Side-chain choices for a minibinder against a bacterial DUF6933 protein

A phenylalanine on one of the target's helices, with a tryptophan next to it in sequence, gave this site its aromatic character. The target was a DUF6933 domain-containing protein from bacteria, and the binder was a helical minibinder of 80 residues.

Target sequence: MLHLHCTKKLLARIKAEIVAPGPSDTALGSWYATVIFWKPQIVLLVSERTLLPVLMPLAPAATLARRFPAQLALVLKEHGVPAEFITQEIWRMDTVQFSKTANRSVVGILNEFVRQAEFWLAAYAYEKGDDDDLLAISAKLAETPCSPLYKGPVSPDRALHELVKAGAQA

Starting binder sequence: MSEELKKELRKYIKEIIDEMQKYMKKRKEYSVPDLFHFIITGGSKFGGSESGKRLKELMNGFNRKELKEFVKLIKEVLEE

Backbone model:
């Protein structure tokens, strides 16, 4: 089961039943999601456990949750994550729940990443649907030092690798 | 953005490049991503930077057009 904690901006664009905030049973935990008001509009998703960012097109909004597992798989592959981990993660995303946000620390990172993504979207002159640009920007965001991670991995890409490594050794 | 602001931005960009080079103790060719990571963190990996923090504050106020102009300025300085 996938749990998406969505900002008001994103909830206004999706037509889904809203439930109380809750966990996901995926290794990367629940995800926090918001809209970037670029042209075209983009969704930013951030893992609660690793702060790993994922960018994807918003449109069509009705298919966002169905499209996310495939986009996450591409992002994880670019990070060099083993195919077995990716397959298990995607397999657990067979059902979806939507809620409001709950964790203010993650929302703070989400907002910082929205701003940083706008910097890179400008640099690439992003106009429509170059999936490679969004993958590249997702990878750049994942290298960003995040204050909640300073005592450990420092950045989301390193937090992802620590989580994957710990799972492989357990 | 005004020519006065562009001149100020170029000054700060050159200052953070100098700070990065001094910290590494070796001349290095820096990329746009390197400068962005410096600015976003306020130079924390390089012992902290007043110029980096000032650039971050200015950048946070930029609209989409101004962001495009700022990226162009960075590219111009790196190619000098």
């Amino acid at each position: 089961m996938l749990h998406l904690h969505c900002t008001k901006k994103l909830l206004a664009r999706i037509k889904a039943e809203i439930v109380a905030p809750g966990p996901s049973d995926t290794a990367l935990g629940s995800w926090y999601a918001t809209v970037i008001f670029w042209k075209p509009q983009i969704v930013l998703l951030v893992s609660e456990r690793t702060l790993l960012p994922v960018l994807m097109p918003l449109a069509p909004a009705a298919t966002l949750a169905r499209r996310f597992p495939a986009q996450l798989a591409l992002v994880l592959k670019e990070h060099g994550v083993p195919a077995e981990f990716i397959t298990q993660e995607i397999w657990r995303m067979d059902t979806v729940q939507f809620s409001k946000t709950a964790n203010r620390s993650v929302v703070g990172i989400l907002n910082e990443f929205v701003r940083q993504a706008e910097f890179w979207l400008a640099a690439y002159a992003y106009e429509k649907g170059d999936d490679d640009d969004l993958l590249a920007i997702s990878a750049k965001l994942a290298e960003t030092p995040c204050s909640p991670l300073y005592k450990g991995p420092v950045s989301p890409d390193r937090a992802l690798h620590e989580l994957v490594k710990a799972g492989a050794q357990a | 953005m005004s020519e006065e602001l562009k001149k100020e931005l170029r000054k700060y960009i050159k200052e953070i490049i100098d700070e990065m080079q001094k910290y590494m103790k070796k001349r290095k060719e820096y990329s746009v991503p390197d400068l962005f990571h410096f600015i976003i963190t306020g130079g924390s990996k390089f012992g902290g930077s007043e110029s980096g923090k000032r650039l971050k504050e200015l950048m946070n106020g930029f609209n989409r057009k101004e962001l495009k102009e700022f990226v162009k300025l960075i590219k111009e300085v790196l190619e000098e």

All structures and changes in binding described here were computed, and none was measured. In the starting model, the binder's second helix lay against the target's Phe119, Trp120, Gln116 and Glu143. Its third and fourth helices also met Phe119, with further contacts to Trp38, Arg115, Glu118 and Ala123. Each candidate carried one or two binder substitutions and was compared with the current lead, the best design up to that point.

The first candidate carried F36L. The binder's Phe36, in the second helix, had rested against the target's Phe119 and Trp120. Predicted binding was essentially unchanged, and the starting design remained the lead. Leucine kept the Trp120 contact and gave up Phe119, which suggested that a phenyl ring was not essential here.

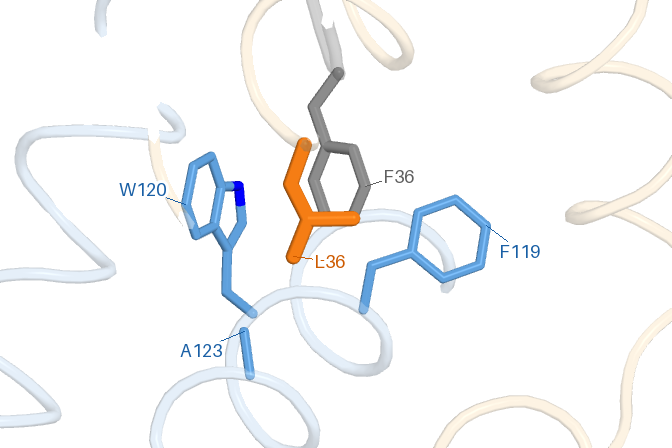
F36L is shown near Phe119 and Trp120, with the old side chain in gray, the new one in orange and the target's residues in blue. Throughout, dashed lines are the polar contacts of just the one model drawn; some don't hold up in repeat predictions, and the text doesn't count them.

L67T altered the fourth helix, where the binder's Leu67 lay against the target's Glu118 and Phe119. This candidate ranked lower and was dropped. Its placement on the target was uncertain, so no new contacts could be read. Threonine is shorter, more polar and less suited to a helix, and it may have covered Phe119 poorly.

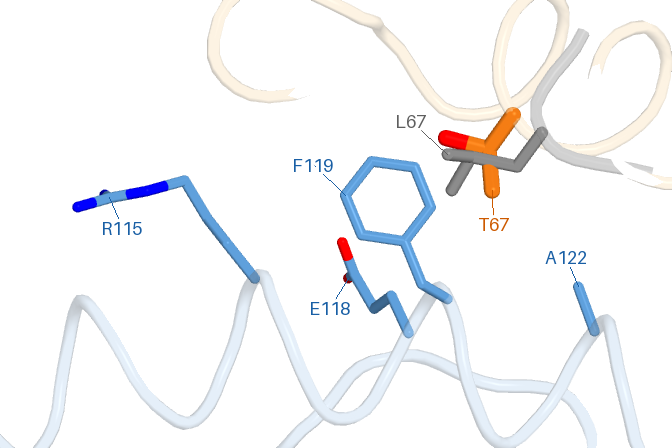
L67T is shown with the target's Glu118 and Phe119.

In the same helix, R64A removed a long side chain that had leaned on the target's Trp38. The substitution was predicted to weaken binding and was not kept. Again the model gave no reliable arrangement of the complex. A methyl group probably could not reach across the tryptophan ring as arginine had.

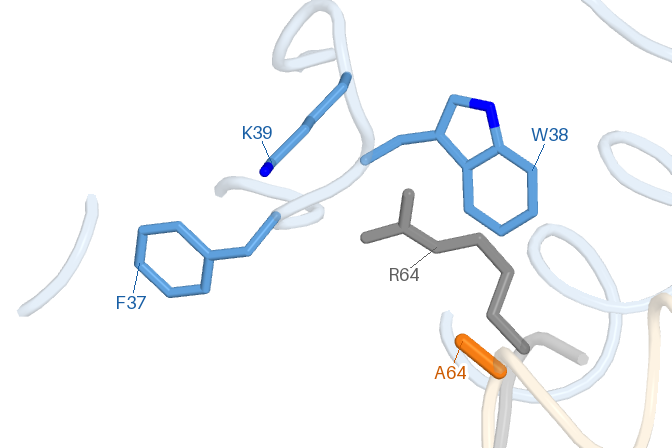
R64A is shown beside the target's Trp38 and Lys39.

L67F put an aromatic ring in place of the leucine touching the target's Glu118 and Phe119. It was computed to be unfavorable, and the binder could not be positioned with confidence. Since both a smaller and a larger residue had fared worse, this space seemed to suit the size and shape of leucine.

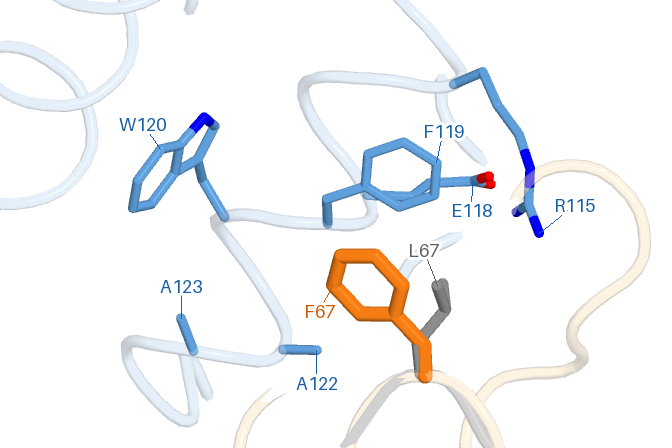
L67F, laid onto the earlier design's pose, is shown near the target's Glu118, Phe119 and Ala122.

Another candidate combined P33A and I40L in the second helix, where Pro33 had touched the target's Trp120 and Ile40 its Gln116. It was expected to be a weaker binder and was set aside. With no dependable model of the complex and two simultaneous changes, the loss could not be assigned to either.

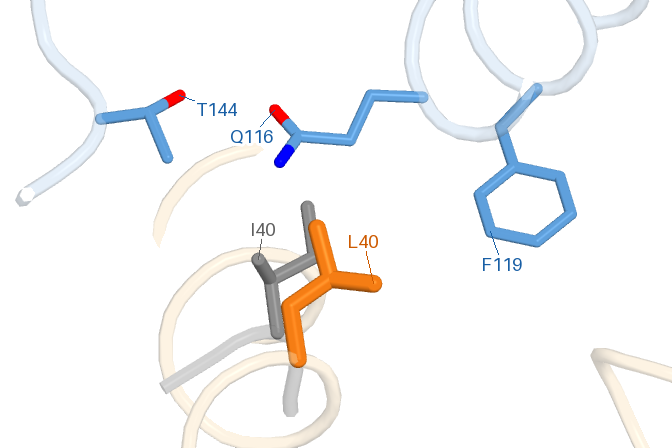
I40L is shown with the target's Gln116, Phe119 and Thr144.

F36H exchanged the phenyl ring against the target's Phe119 and Trp120 for an imidazole. This candidate ranked far higher and became the current lead. His36 kept both aromatic neighbors and added the target's Gln116. The binder's Val32 also gained contact with Phe119, while Leu67 lost it. A flat, partly polar ring may have suited this border between aromatic and amide side chains better than either phenylalanine or leucine.

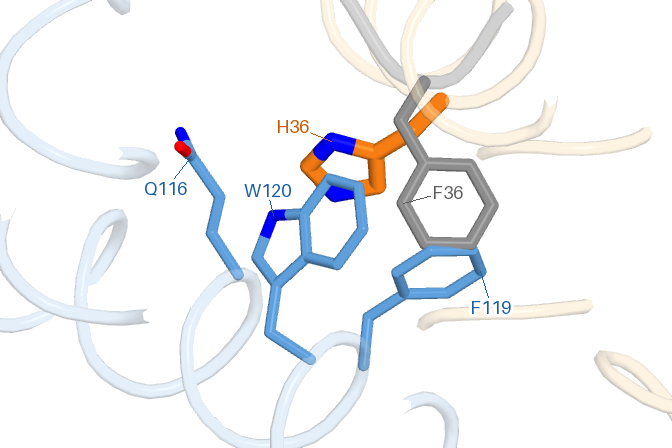
F36H is shown among the target's Gln116, Phe119 and Trp120.

P33L and S44R were then introduced together. Pro33 had sat against the target's Trp120, whereas Ser44, in the loop after the second helix, had no lasting partner. The pair was predicted to strengthen binding, and both were carried forward. Leu33 stayed on Trp120, and Arg44 reached the target's Tyr150. The binder's His36 gained a hydrogen bond to Trp120, and His37 gained contacts with the target's Glu143 and Thr144. Arginine can lie favorably against an aromatic ring, although this candidate did not separate the two contributions.

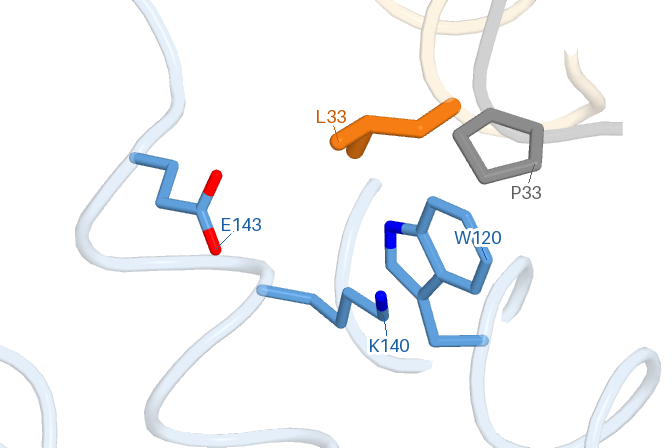
P33L is shown with the target's Trp120, Lys140 and Glu143.

H37S shortened a second-helix residue that spanned the target's Glu143, Thr144 and Pro145. The result was expected to be a much weaker binder and was discarded. Serine held no persistent contact. The hydrogen bond from His36 disappeared too, as did the contacts of the binder's Ile40 with Thr144 and Thr41 with Pro145. The histidine ring apparently helped seat the whole helix against this stretch of the target.

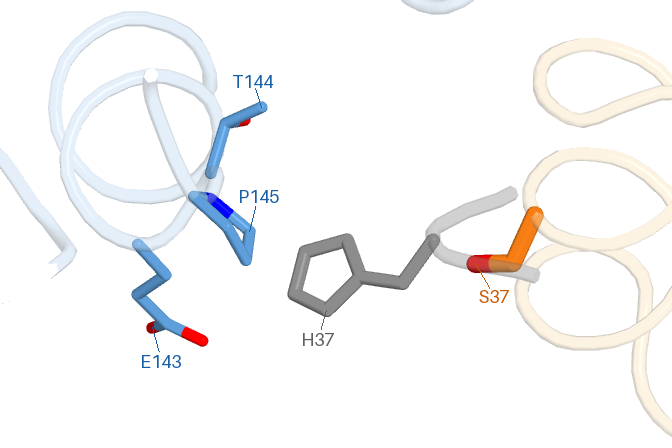
H37S is shown facing the target's Glu143, Thr144 and Pro145.

R64K changed the arginine that lay on the target's Trp38 and also touched Lys39, a residue of like charge. The candidate ranked about level with the current lead, which was retained. Lysine kept Trp38 and no longer approached Lys39. Either long, basic side chain seemed adequate, and easing the charge proximity brought no evident gain.

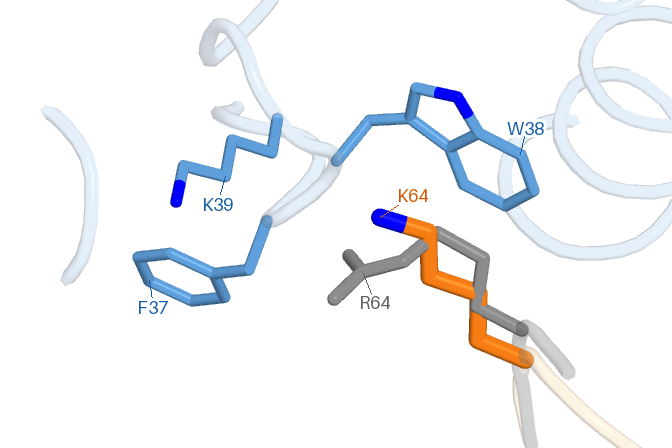
R64K is shown beside the target's Trp38 and Lys39.

The next candidate paired R64K with L33D, replacing both the arginine near the target's Trp38 and Lys39 and the leucine on Trp120. The combination was computed to be favorable and became the current lead. Asp33 still touched Trp120 and formed a salt bridge with the target's Lys140, though it lay near the negative Glu143. Lys64 stayed on Trp38. The binder lost hydrogen bonds from His36 to Trp120 and from Lys75 to the backbone of Ala123, along with the His37 contact to Glu143. Because R64K alone had been neutral, the aspartate and its charge pairing were the likely source of the gain.

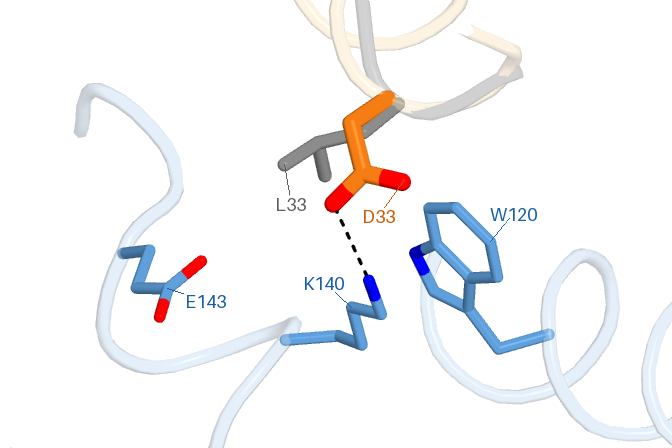
L33D is shown with the target's Trp120, Lys140 and Glu143.

K68I replaced a fourth-helix lysine that touched the target's Ala122. It ranked lower and was not adopted. Isoleucine still met Ala122, but the neighboring Leu67 lost contact with the target's Phe119. The branched side chain may have shifted the helix, and it offered no charge to complement the target's nearby Glu127.

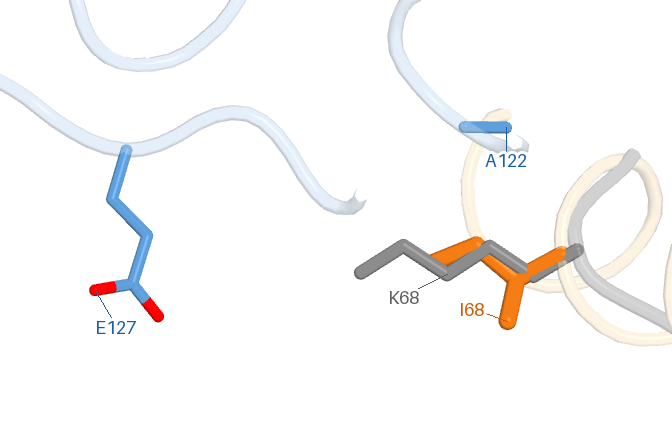
K68I is shown near the target's Ala122 and Glu127.

M59V and F70Y changed residues in the third and fourth helices that both bore on the target's Phe119. Together they were predicted to weaken binding greatly, and neither was kept. Tyr70 remained on Phe119, but Val59 had no stable partner. The binder's Val32 lost Trp120 and His36 lost Gln116, while Asn60 gained a hydrogen bond to the target's Arg115. Valine's short reach or tyrosine's added hydroxyl could each have disturbed the enclosure of Phe119.

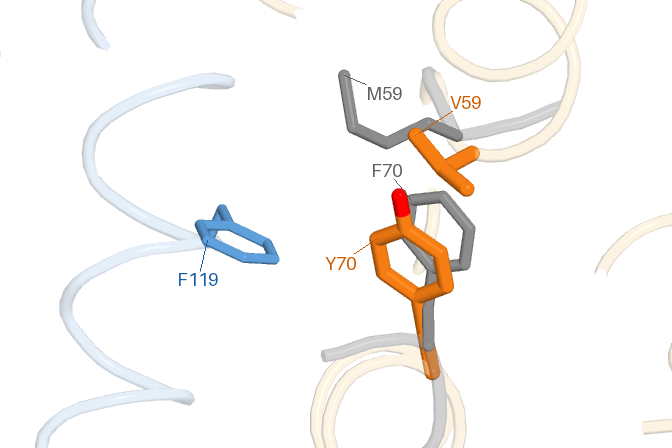
M59V and F70Y are shown around the target's Phe119.

R44Q substituted the loop arginine lying against the target's Tyr150. This candidate ranked far lower, leaving the lead in place. Glutamine only grazed the tyrosine, and the second helix rearranged its contacts: Val32 left the target's Phe119 and Trp120, while His37 gained Trp120 and Glu143, and Ile40 gained Phe119. This single substitution showed that Arg44 mattered in the model, probably through its reach and its flat, charged guanidinium group.

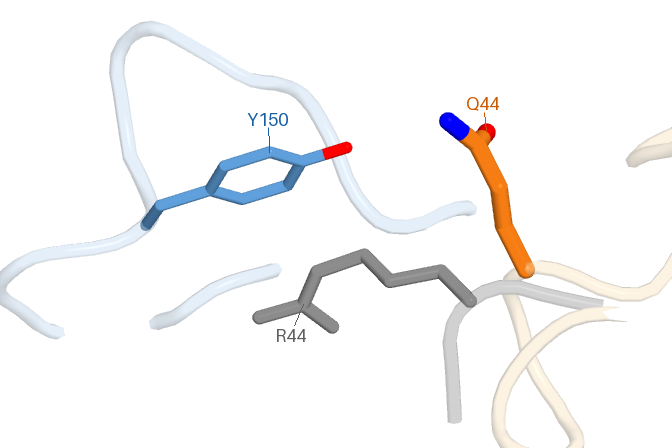
R44Q is shown beside the target's Tyr150.

D33N and R44K altered the aspartate paired with the target's Lys140 and the arginine on Tyr150. The candidate was computed to be strongly unfavorable and was dropped. Asn33 kept Trp120 and hydrogen-bonded to Glu143, but the salt bridge was gone. Lys44 made only marginal contact with Tyr150, so positive charge alone did not seem to preserve that interaction. Either loss could have contributed.

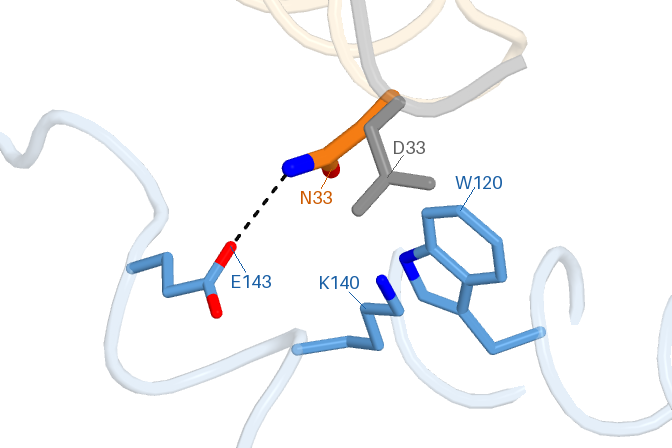
D33N is shown with the target's Trp120, Lys140 and Glu143.

K64L placed a hydrophobic residue where lysine had met the target's Trp38. It was expected to be a weaker binder, so lysine stayed. Leucine touched both Trp38 and Glu118, and the fourth helix gained other contacts, but the binder's His37 and Ile40 both lost the target's Thr144. Closer packing on one side may have drawn the binder away from the other.

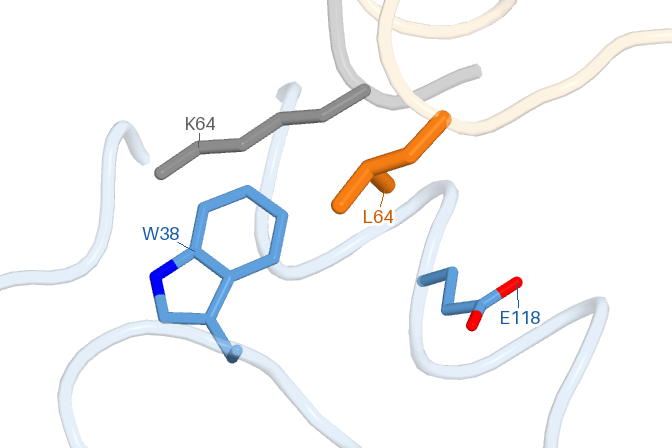
K64L is shown with the target's Trp38 and Glu118.

N60D accompanied K64I in another candidate. Asn60, in the third helix, had only brushed the target's Arg115, and Lys64 had rested on Trp38. The pair ranked lower and was not carried forward. Asp60 formed a salt bridge with Arg115 and Ile64 kept Trp38, yet Asp33 lost its packing against Lys140, and His37 left Thr144 and Pro145. The resemblance to K64L suggested a similar shift, although the effect of N60D alone remained unknown.

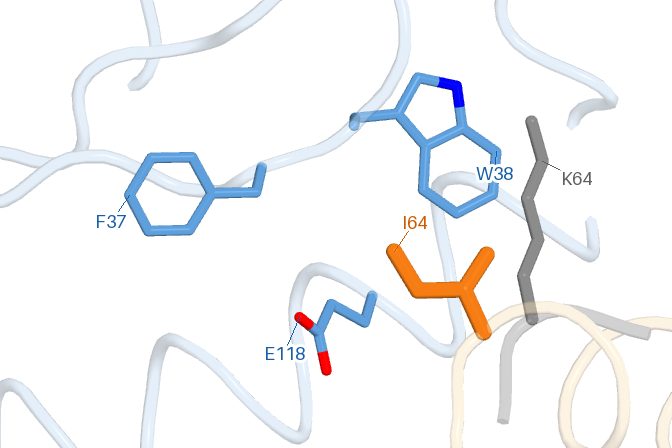
K64I is shown near the target's Trp38 and Glu118.

I40V trimmed a methylene from the second-helix residue touching the target's Gln116 and Thr144. It was predicted to strengthen binding and became the current lead. Valine kept the same partners, so the contacts did not explain the gain, though a smaller side chain may simply have fitted more easily.

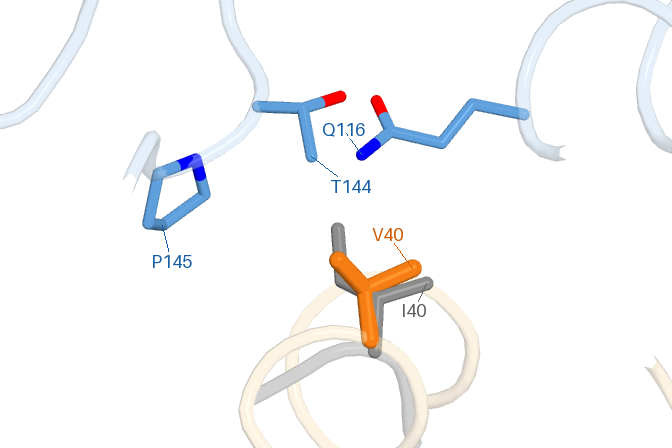
I40V is shown with the target's Gln116, Thr144 and Pro145.

That candidate was the best design overall. It differed from the start by P33D, F36H, I40V, S44R and R64K, ranked far higher, and had a confidently predicted interface.

Final binder sequence: MSEELKKELRKYIKEIIDEMQKYMKKRKEYSVDDLHHFIVTGGRKFGGSESGKRLKELMNGFNKKELKEFVKLIKEVLEE

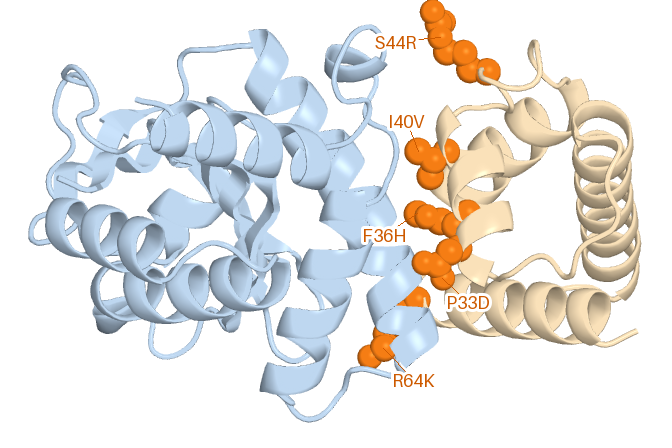
The whole final complex is shown with the target in pale blue, the binder in pale orange and the side chains that differ from the start as orange spheres.

Taken together, the predictions favored enclosing the target's Phe119 with the binder's hydrophobic Val32, Met59, Leu67, Phe70, Val71 and Ile74, with leucine preferred to threonine or phenylalanine at position 67. Along the second helix they favored an aspartate at 33 beside the target's Trp120 and Lys140, a histidine at 36 where Gln116 met the aromatic pair, a histidine at 37 against Thr144 and Pro145, and a compact valine at 40. At the edges they favored arginine at 44 for the target's Tyr150, lysine or arginine at 64 for Trp38, and lysine at 68, which formed a salt bridge with Glu127 in the final model.

The predictions disfavored shortening the binder's side chains at 37 and 44, placing alanine or branched hydrophobic residues at 64 or isoleucine at 68, and combining valine at 59 with tyrosine at 70. A new contact tended not to help when it came at the expense of the second helix's hold on the target.